Q: The target is a DUF2384 domain-containing protein with this sequence: MSSAARASSAERPIARPAGEPSVTEMSAAGLRAFFNIARDWDLSADEQIVLLGSPGRSTFFKWKQAPQTARLGRDTLERLSLLLGIYKGLQILLPQAAAADAWIRRPNSAPPFGGRRALDRMLAGNISDLVAVRQYLDAMRGGWA

The starting design is a 63-residue minibinder: MKKKLGKNMTIKEIIKDFAEDIKELLKEVKKDGKFDKETKERILKRLGKNLKDIIEYVEKLEK

Structure prediction before any mutation:
Amino acid sequence: MSSAARASSAERPIARPAGEPSVTEMSAAGLRAFFNIARDWDLSADEQIVLLGSPGRSTFFKWKQAPQTARLGRDTLERLSLLLGIYKGLQILLPQAAAADAWIRRPNSAPPFGGRRALDRMLAGNISDLVAVRQYLDAMRGGWA
Amino acid sequence: MKKKLGKNMTIKEIIKDFAEDIKELLKEVKKDGKFDKETKERILKRLGKNLKDIIEYVEKLEK
Repeated sequence: MSSAARASSAERPIARPAGEPSVTEMSAAGLRAFFNIARDWDLSADEQIVLLGSPGRSTFFKWKQAPQTARLGRDTLERLSLLLGIYKGLQILLPQAAAADAWIRRPNSAPPFGGRRALDRMLAGNISDLVAVRQYLDAMRGGWA
Repeated sequence: MKKKLGKNMTIKEIIKDFAEDIKELLKEVKKDGKFDKETKERILKRLGKNLKDIIEYVEKLEK
């Protein structure tokens, strides 16, 4: 009678049902979507790094080259989710692609932006800055913000 | 859906919100007359094939 038989089940990841995405799957999907969006927004690598929470440059380029290998922490996953929400809001509010892609660079007098670009706020580097932009766009979808 | 933006969301809550945003965008893309064909194709390309598993996850939660 040996207790060694249980080591294999304790050492491997818990199998998940096919319909539950893993952190690794969200990491890869989120990074791929982000890099596609970043190209449309004409973001520099330095801007992309700030939006992702300022990873080191070598880490950033590893994520870009091989997103399927990434296992992102909570902070980065939250930033990706907020950035997708901003992208979503822009597509819904501004069906013309050129307008949607340009919006973050337009000076905006609304209170969250105070005459500066939404991109300027997004680049301030805190999750609360991404939240403010996301919430502004969500309120605009209500039609009376 | 947006109840915890910026308020100590767990990784699972973040994944769920991410998937819901994708689902909402895809629903908008499917509406007649909202986007021209070129814009629909562009949005779908940006979301990527890799988001399908996440979308299926959200759809299972609703059933």

How does it sit on the target?

A: The structures and binding effects described here come from computation, and none is an experimental measurement. The binder's first helix lays Ile11, Ile14, Ile15 and Phe18 across a largely nonpolar target surface that includes Pro21, Met26, Leu77 and Leu84. Further along, its Asp21 and Glu24 meet a basic patch formed by target Lys88, Arg134 and Arg141. The second helix adds contacts, including salt bridges to target Asp40. This design is our first baseline.

Q: What does D21L do in the opening round?

A: Binder Asp21 touches target Leu84 and forms salt bridges with Lys88 and Arg134. With leucine, the design is predicted to bind worse, so the baseline stays. Leu21 lies against the same residues plus Gly85, but in this setting its nonpolar contact may not repay the lost charge pairs.

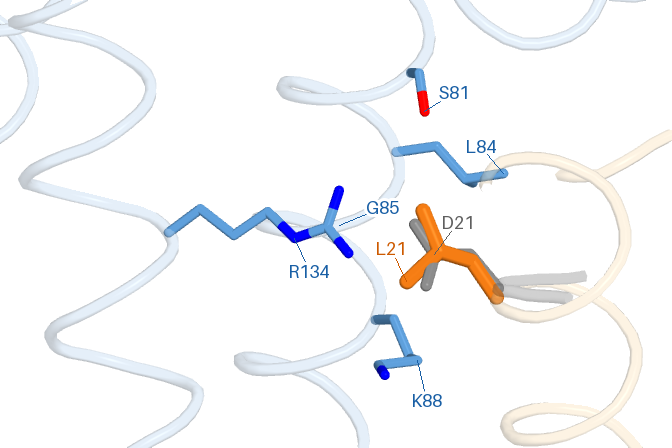
D21L is shown with the old side chain in gray, the new one in orange and target residues, including Leu84, Lys88 and Arg134, in blue. The close-ups each come from a single predicted structure, whose polar contacts are dashed; the text counts only contacts that most of the models share.

Q: What about E28Q, further along the first helix?

A: Binder Glu28 rests against target Ile92. Predicted binding is about the same, and the change is dropped. Glutamine keeps that contact, suggesting that the charge matters little here.

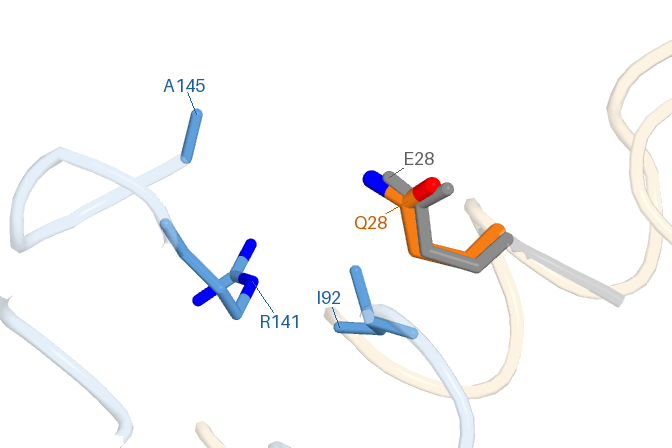
E28Q appears with target Ile92, Arg141 and Ala145.

Q: And I11M, near the start of that helix?

A: Binder Ile11 contacts target Arg74 and Leu77. Methionine makes no real difference to predicted binding, so isoleucine stays. The new side chain meets the same pair, and the site seems to accept either nonpolar shape.

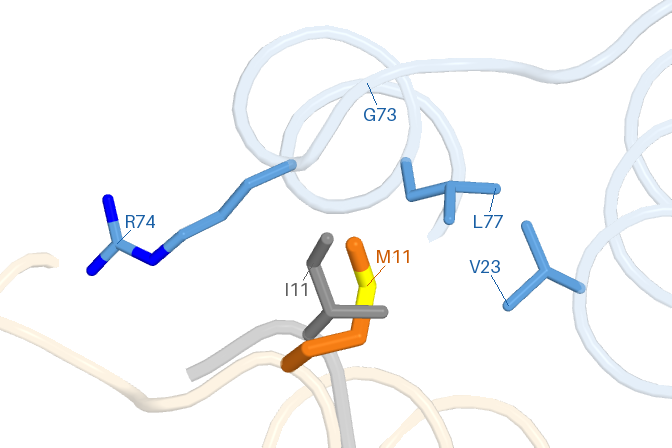
I11M is seen beside target Val23, Arg74 and Leu77.

Q: How does G6Y fare?

A: Gly6, in the binder's opening loop, only grazes target Glu78, Ile127 and Val131. The variant is predicted to bind about as well as the baseline and is set aside. Tyrosine reaches target Leu82, Val131 and Arg134, and the contacts do not explain why this brings no gain.

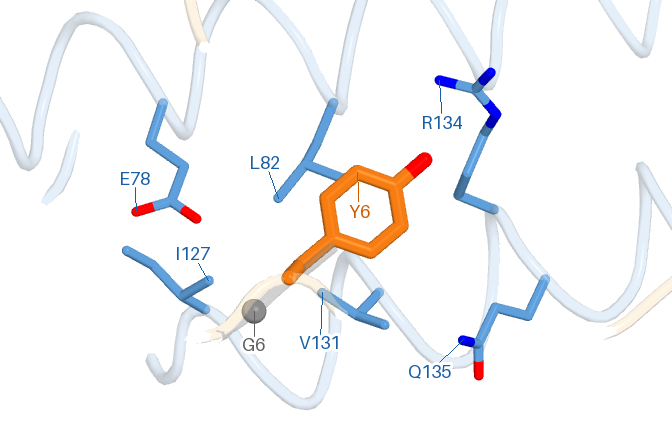
G6Y is shown among target residues including Leu82, Val131 and Arg134.

Q: Back at position 21, what happens with D21Y?

A: This again replaces the aspartate paired with target Lys88 and Arg134. Predicted binding is essentially unchanged, and Asp21 stays. Tyr21 lies against target Leu84 and Gly85 and hydrogen-bonds to Arg134, while the binder settles differently. That bond, which leucine cannot offer, may help offset the lost salt bridges.

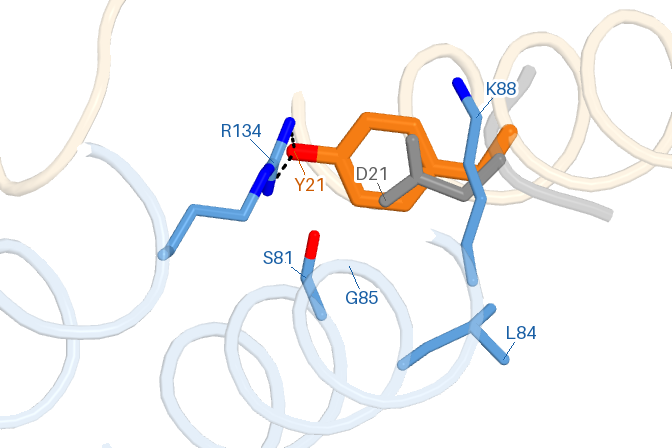
D21Y appears with target Leu84, Gly85, Lys88 and Arg134.

Q: What comes of L5F+F18M?

A: Binder Leu5, in the opening loop, touches target Val131, while Phe18 on the first helix meets target Met26, Gly30, Leu80, Ser81 and Leu84. The pair is predicted to bind better and becomes the baseline. Phe5 spreads over target Leu82, Val131, Arg134 and Gln135, and Met18 keeps the old contacts except Gly30. The ring's wider reach or methionine's flexibility could be responsible, but neither change is tested alone.

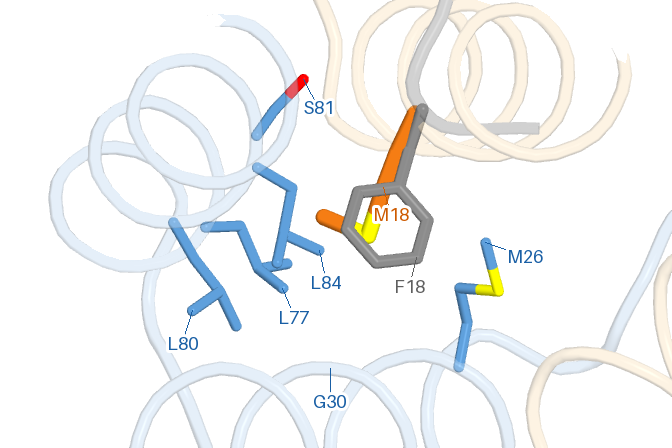
F18M is shown with target Met26, Gly30, Leu80, Ser81 and Leu84.

Q: What does A19I do?

A: Ala19, on the binder's first helix, scarcely reaches target Met26. With isoleucine the design is predicted to bind better, and the change joins the baseline. Ile19 rests against target Pro21, so the larger side chain probably covers nonpolar surface that alanine leaves open.

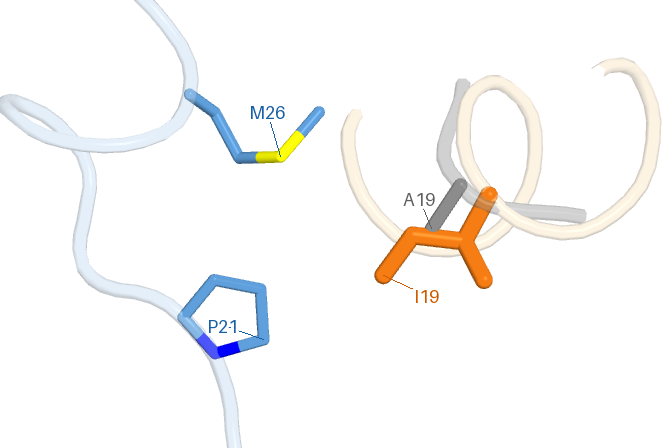
A19I is seen next to target Pro21 and Met26.

Q: And K3D+E24A?

A: Lys3, in the binder's opening loop, sits near the likewise positive target Arg134, and binder Glu24 forms salt bridges with target Lys88 and Arg141. The prediction is level with the baseline, so neither change is kept. Asp3 makes no lasting contact, Ala24 only brushes Lys88, and binder Phe5 loses much of its reach. Relief of repulsion might cancel these losses, or both positions may matter little.

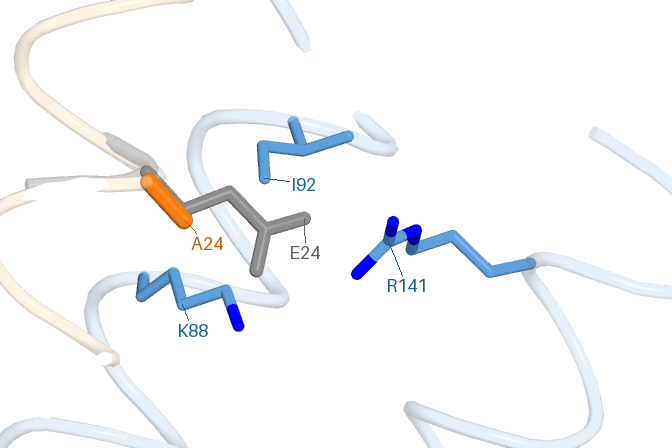
E24A appears with target Lys88, Ile92 and Arg141.

Q: What about L61K, at the end of the second helix?

A: Binder Leu61 touches target Gly19. Binding is expected to stay much the same, and leucine remains. Lysine only skims target Ala18 and Gly19, which suggests this peripheral contact contributes little.

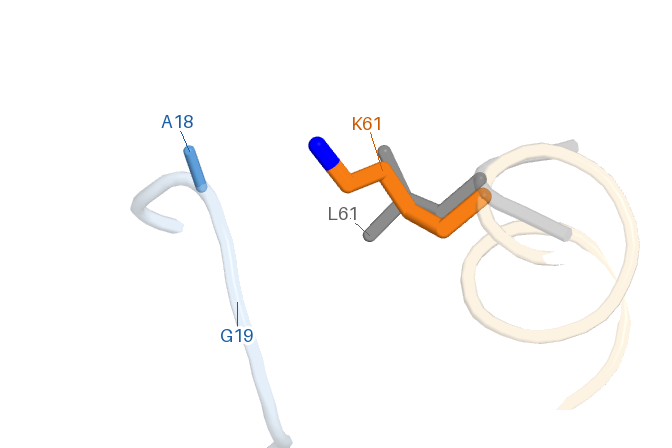
L61K is shown near target Ala18 and Gly19.

Q: How does the round with F5K+L47R go?

A: Binder Phe5 covers target Leu82, Val131, Arg134 and Gln135, while Leu47 on the second helix lightly brushes target Ala33 and Tyr87. This design is predicted to bind worse and is discarded. Lys5 retains only Val131, Arg47 meets target Gln91, and the binder moves on the target. Losing the ring is a plausible cause, though the new charge at 47 could also contribute.

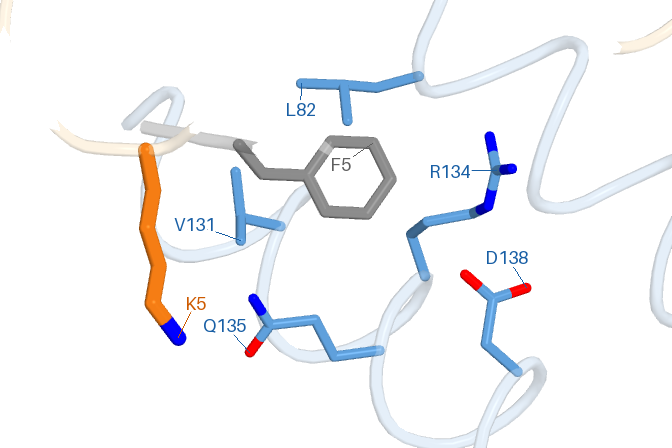
F5K is seen with target Leu82, Val131, Arg134 and Gln135.

Q: What happens with K3D+T39W?

A: Binder Lys3 lies near target Arg134, and Thr39 on the second helix hardly reaches target Pro95. Predicted binding holds steady, so the baseline does too. Asp3 again has no stable partner. Trp39 lies against target Gln91 and Pro95 and hydrogen-bonds to the Gln91 backbone, but binder Leu25 and Glu28 lose contact with target Gln91 and Ile92, respectively. The design may simply trade one set of contacts for another.

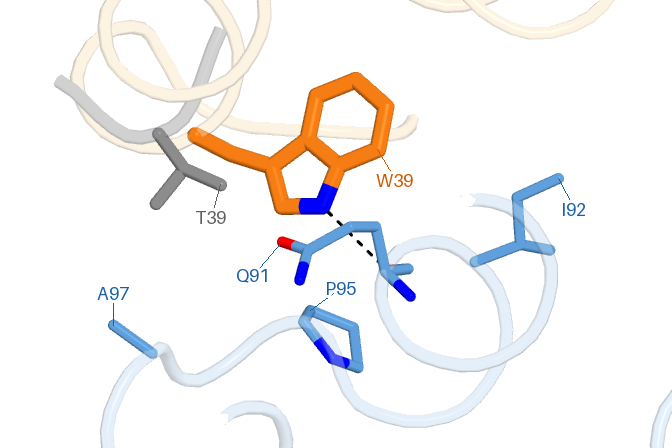
T39W appears beside target Gln91, Ile92 and Pro95.

Q: And E24D?

A: Binder Glu24 pairs with target Lys88 and Arg141. The variant is predicted to bind about equally well and is not adopted. Aspartate preserves both salt bridges, presumably because the long target side chains can adjust to a shorter partner.

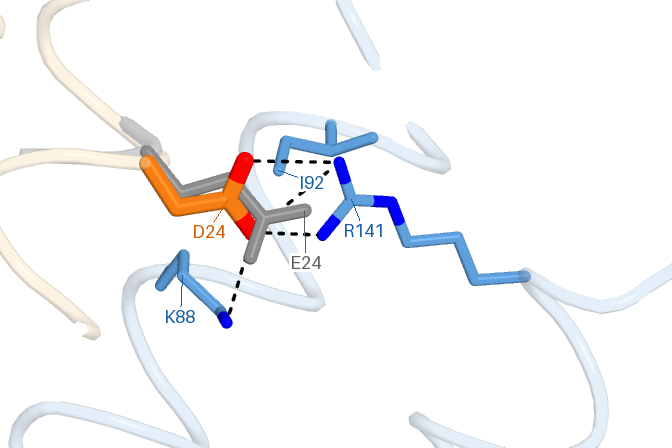
E24D is shown with target Lys88, Ile92 and Arg141.

Q: What does L51K do?

A: Leu51, on the binder's second helix, sits against target Ala29. With lysine there, the design is predicted to bind worse, so leucine stays. Lys51 finds no consistent partner, and nearby contacts rearrange, with binder Ile54 leaving target Pro21 and Glu25 for Ala29. A charged side chain probably suits this nonpolar spot poorly.

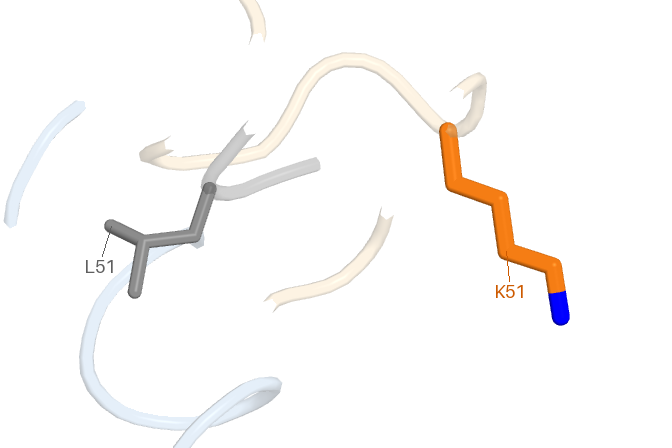
L51K is shown with the old binder laid onto the new pose and no target residue close enough to draw.

Q: What about E28D+I43V?

A: Binder Glu28 touches target Ile92, and Ile43 on the second helix touches target Gln91. The combination is predicted to bind worse and is dropped. Both contacts survive, and Asp28 gains a salt bridge to target Arg141, but binder Lys34 loses its hold on Ile92, including a hydrogen bond to the backbone. The shorter side chains may support this region less well, though their effects cannot be separated.

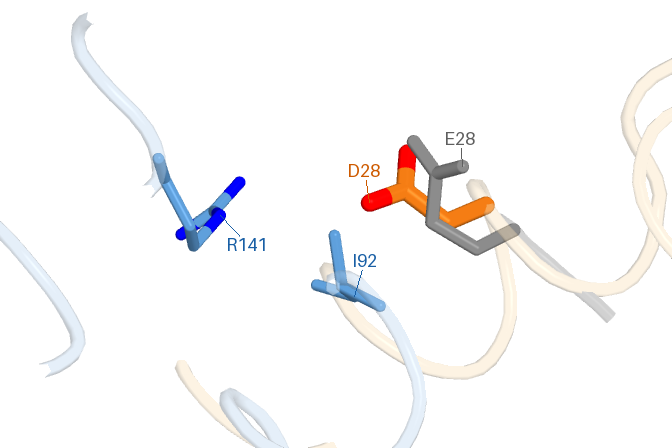
E28D is seen with target Ile92 and Arg141.

Q: How does D21S+L47D fare?

A: Binder Asp21 pairs with target Lys88 and Arg134, and Leu47 is just within reach of target Ala33 and Tyr87. The prediction is for worse binding, and the baseline stands. Ser21 touches target Leu84 and Lys88 without salt bridges, while Asp47 hydrogen-bonds to Tyr87. The cost could lie in the lost charge pairs, in drawing Asp47 away from water, or both.

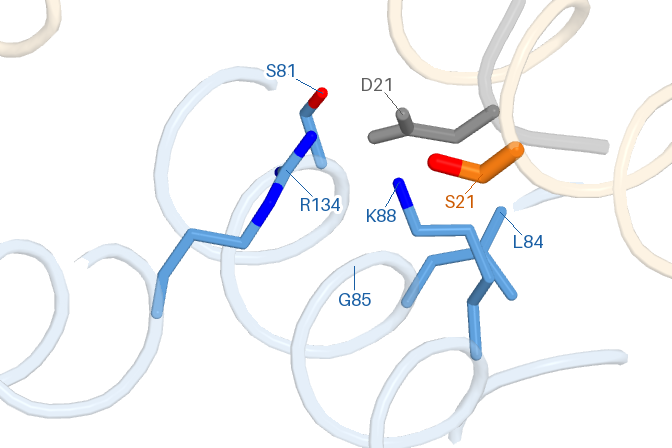
D21S appears with target Leu84, Lys88 and Arg134.

Q: And D21I?

A: The same Asp21 salt bridges to target Lys88 and Arg134 are at stake. This design is predicted to bind better and becomes the baseline. Ile21 contacts target Leu84, Gly85, Lys88 and Arg134, and the binder repositions, bringing its Met18 against target Leu84 and its Leu25 and Phe35 against target Ile92. Leucine touches the same residues in the first round with the opposite outcome, so those contacts alone cannot explain it. Isoleucine's branching near the backbone may fit better, or the intervening changes at 5, 18 and 19 may alter what the site accepts.

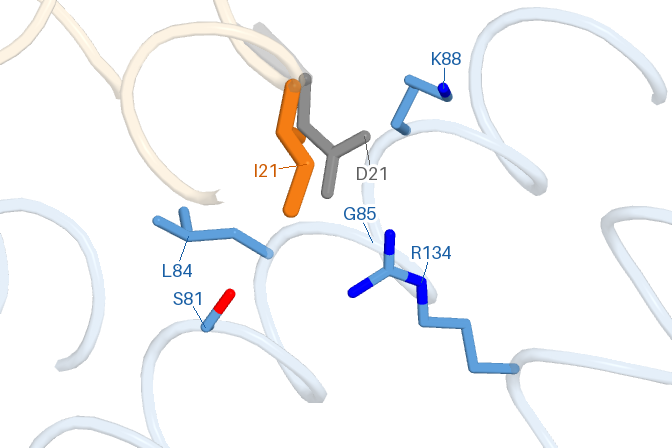
D21I is shown with target Leu84, Gly85, Lys88 and Arg134.

Q: What happens with I19A?

A: In this baseline, binder Ile19 rests against target Pro21 and Met26. With alanine restored, the design is predicted to bind far worse, so isoleucine stays. Ala19 only grazes Met26, and contacts rearrange as far away as target Ile92 and Pro95. Together with A19I, this suggests that nonpolar bulk here helps seat the whole binder.

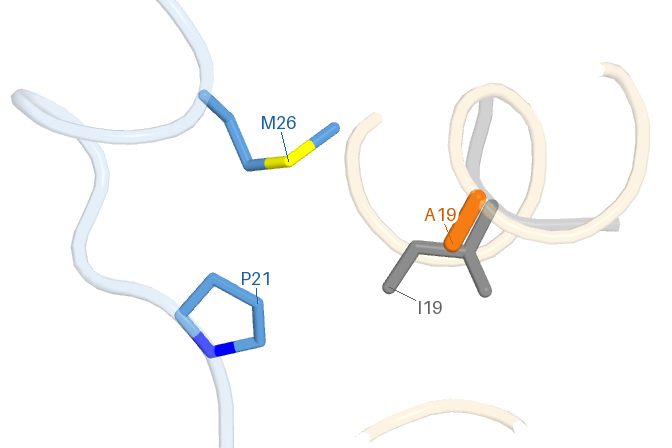
I19A is seen beside target Pro21 and Met26.

Q: Which design is best overall?

A: It carries L5F+F18M+A19I+D21I and is predicted to bind far better than the start, with a confidently modelled interface. Its sequence is: MKKKFGKNMTIKEIIKDMIEIIKELLKEVKKDGKFDKETKERILKRLGKNLKDIIEYVEKLEK

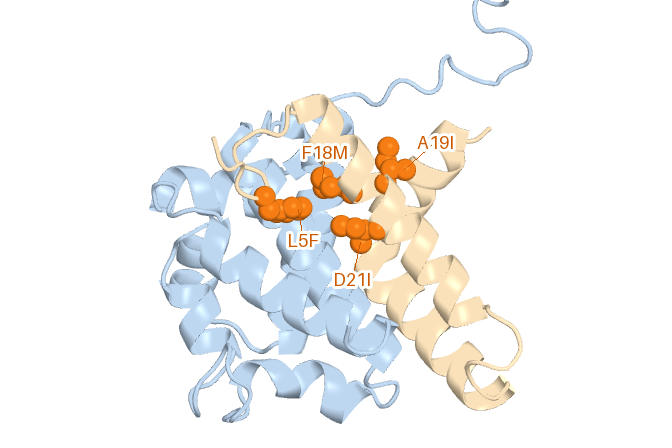
The final complex is shown with the target in pale blue, the binder in pale orange and the side chains that differ from the start as orange spheres.

Q: What does this target want from a binder?

A: The predictions favor a nonpolar face along the binder's first helix. Ile19, against target Pro21 and Met26, has the clearest support, alongside the contacts of binder Ile11, Ile14, Ile15 and Met18. At 21, isoleucine beside target Leu84 and Gly85 is favored over aspartate in the later design, though the leucine result warns against assuming any nonpolar residue will do. Phe5 over target Leu82 and Val131 is favored in combination with Met18.

On the second helix, the predictions favor keeping Leu47 and Leu51, which end up against target Tyr87. Avoid alanine at 19 and lysine at 51. Be wary of lysine at 5, a charge at 47, or shortening 28 and 43 together, although that evidence comes from paired changes. Binder positions 3, 24 and 61 appear more tolerant, and aromatic additions at 6 or 39 bring more contact without a predicted gain in the designs tried.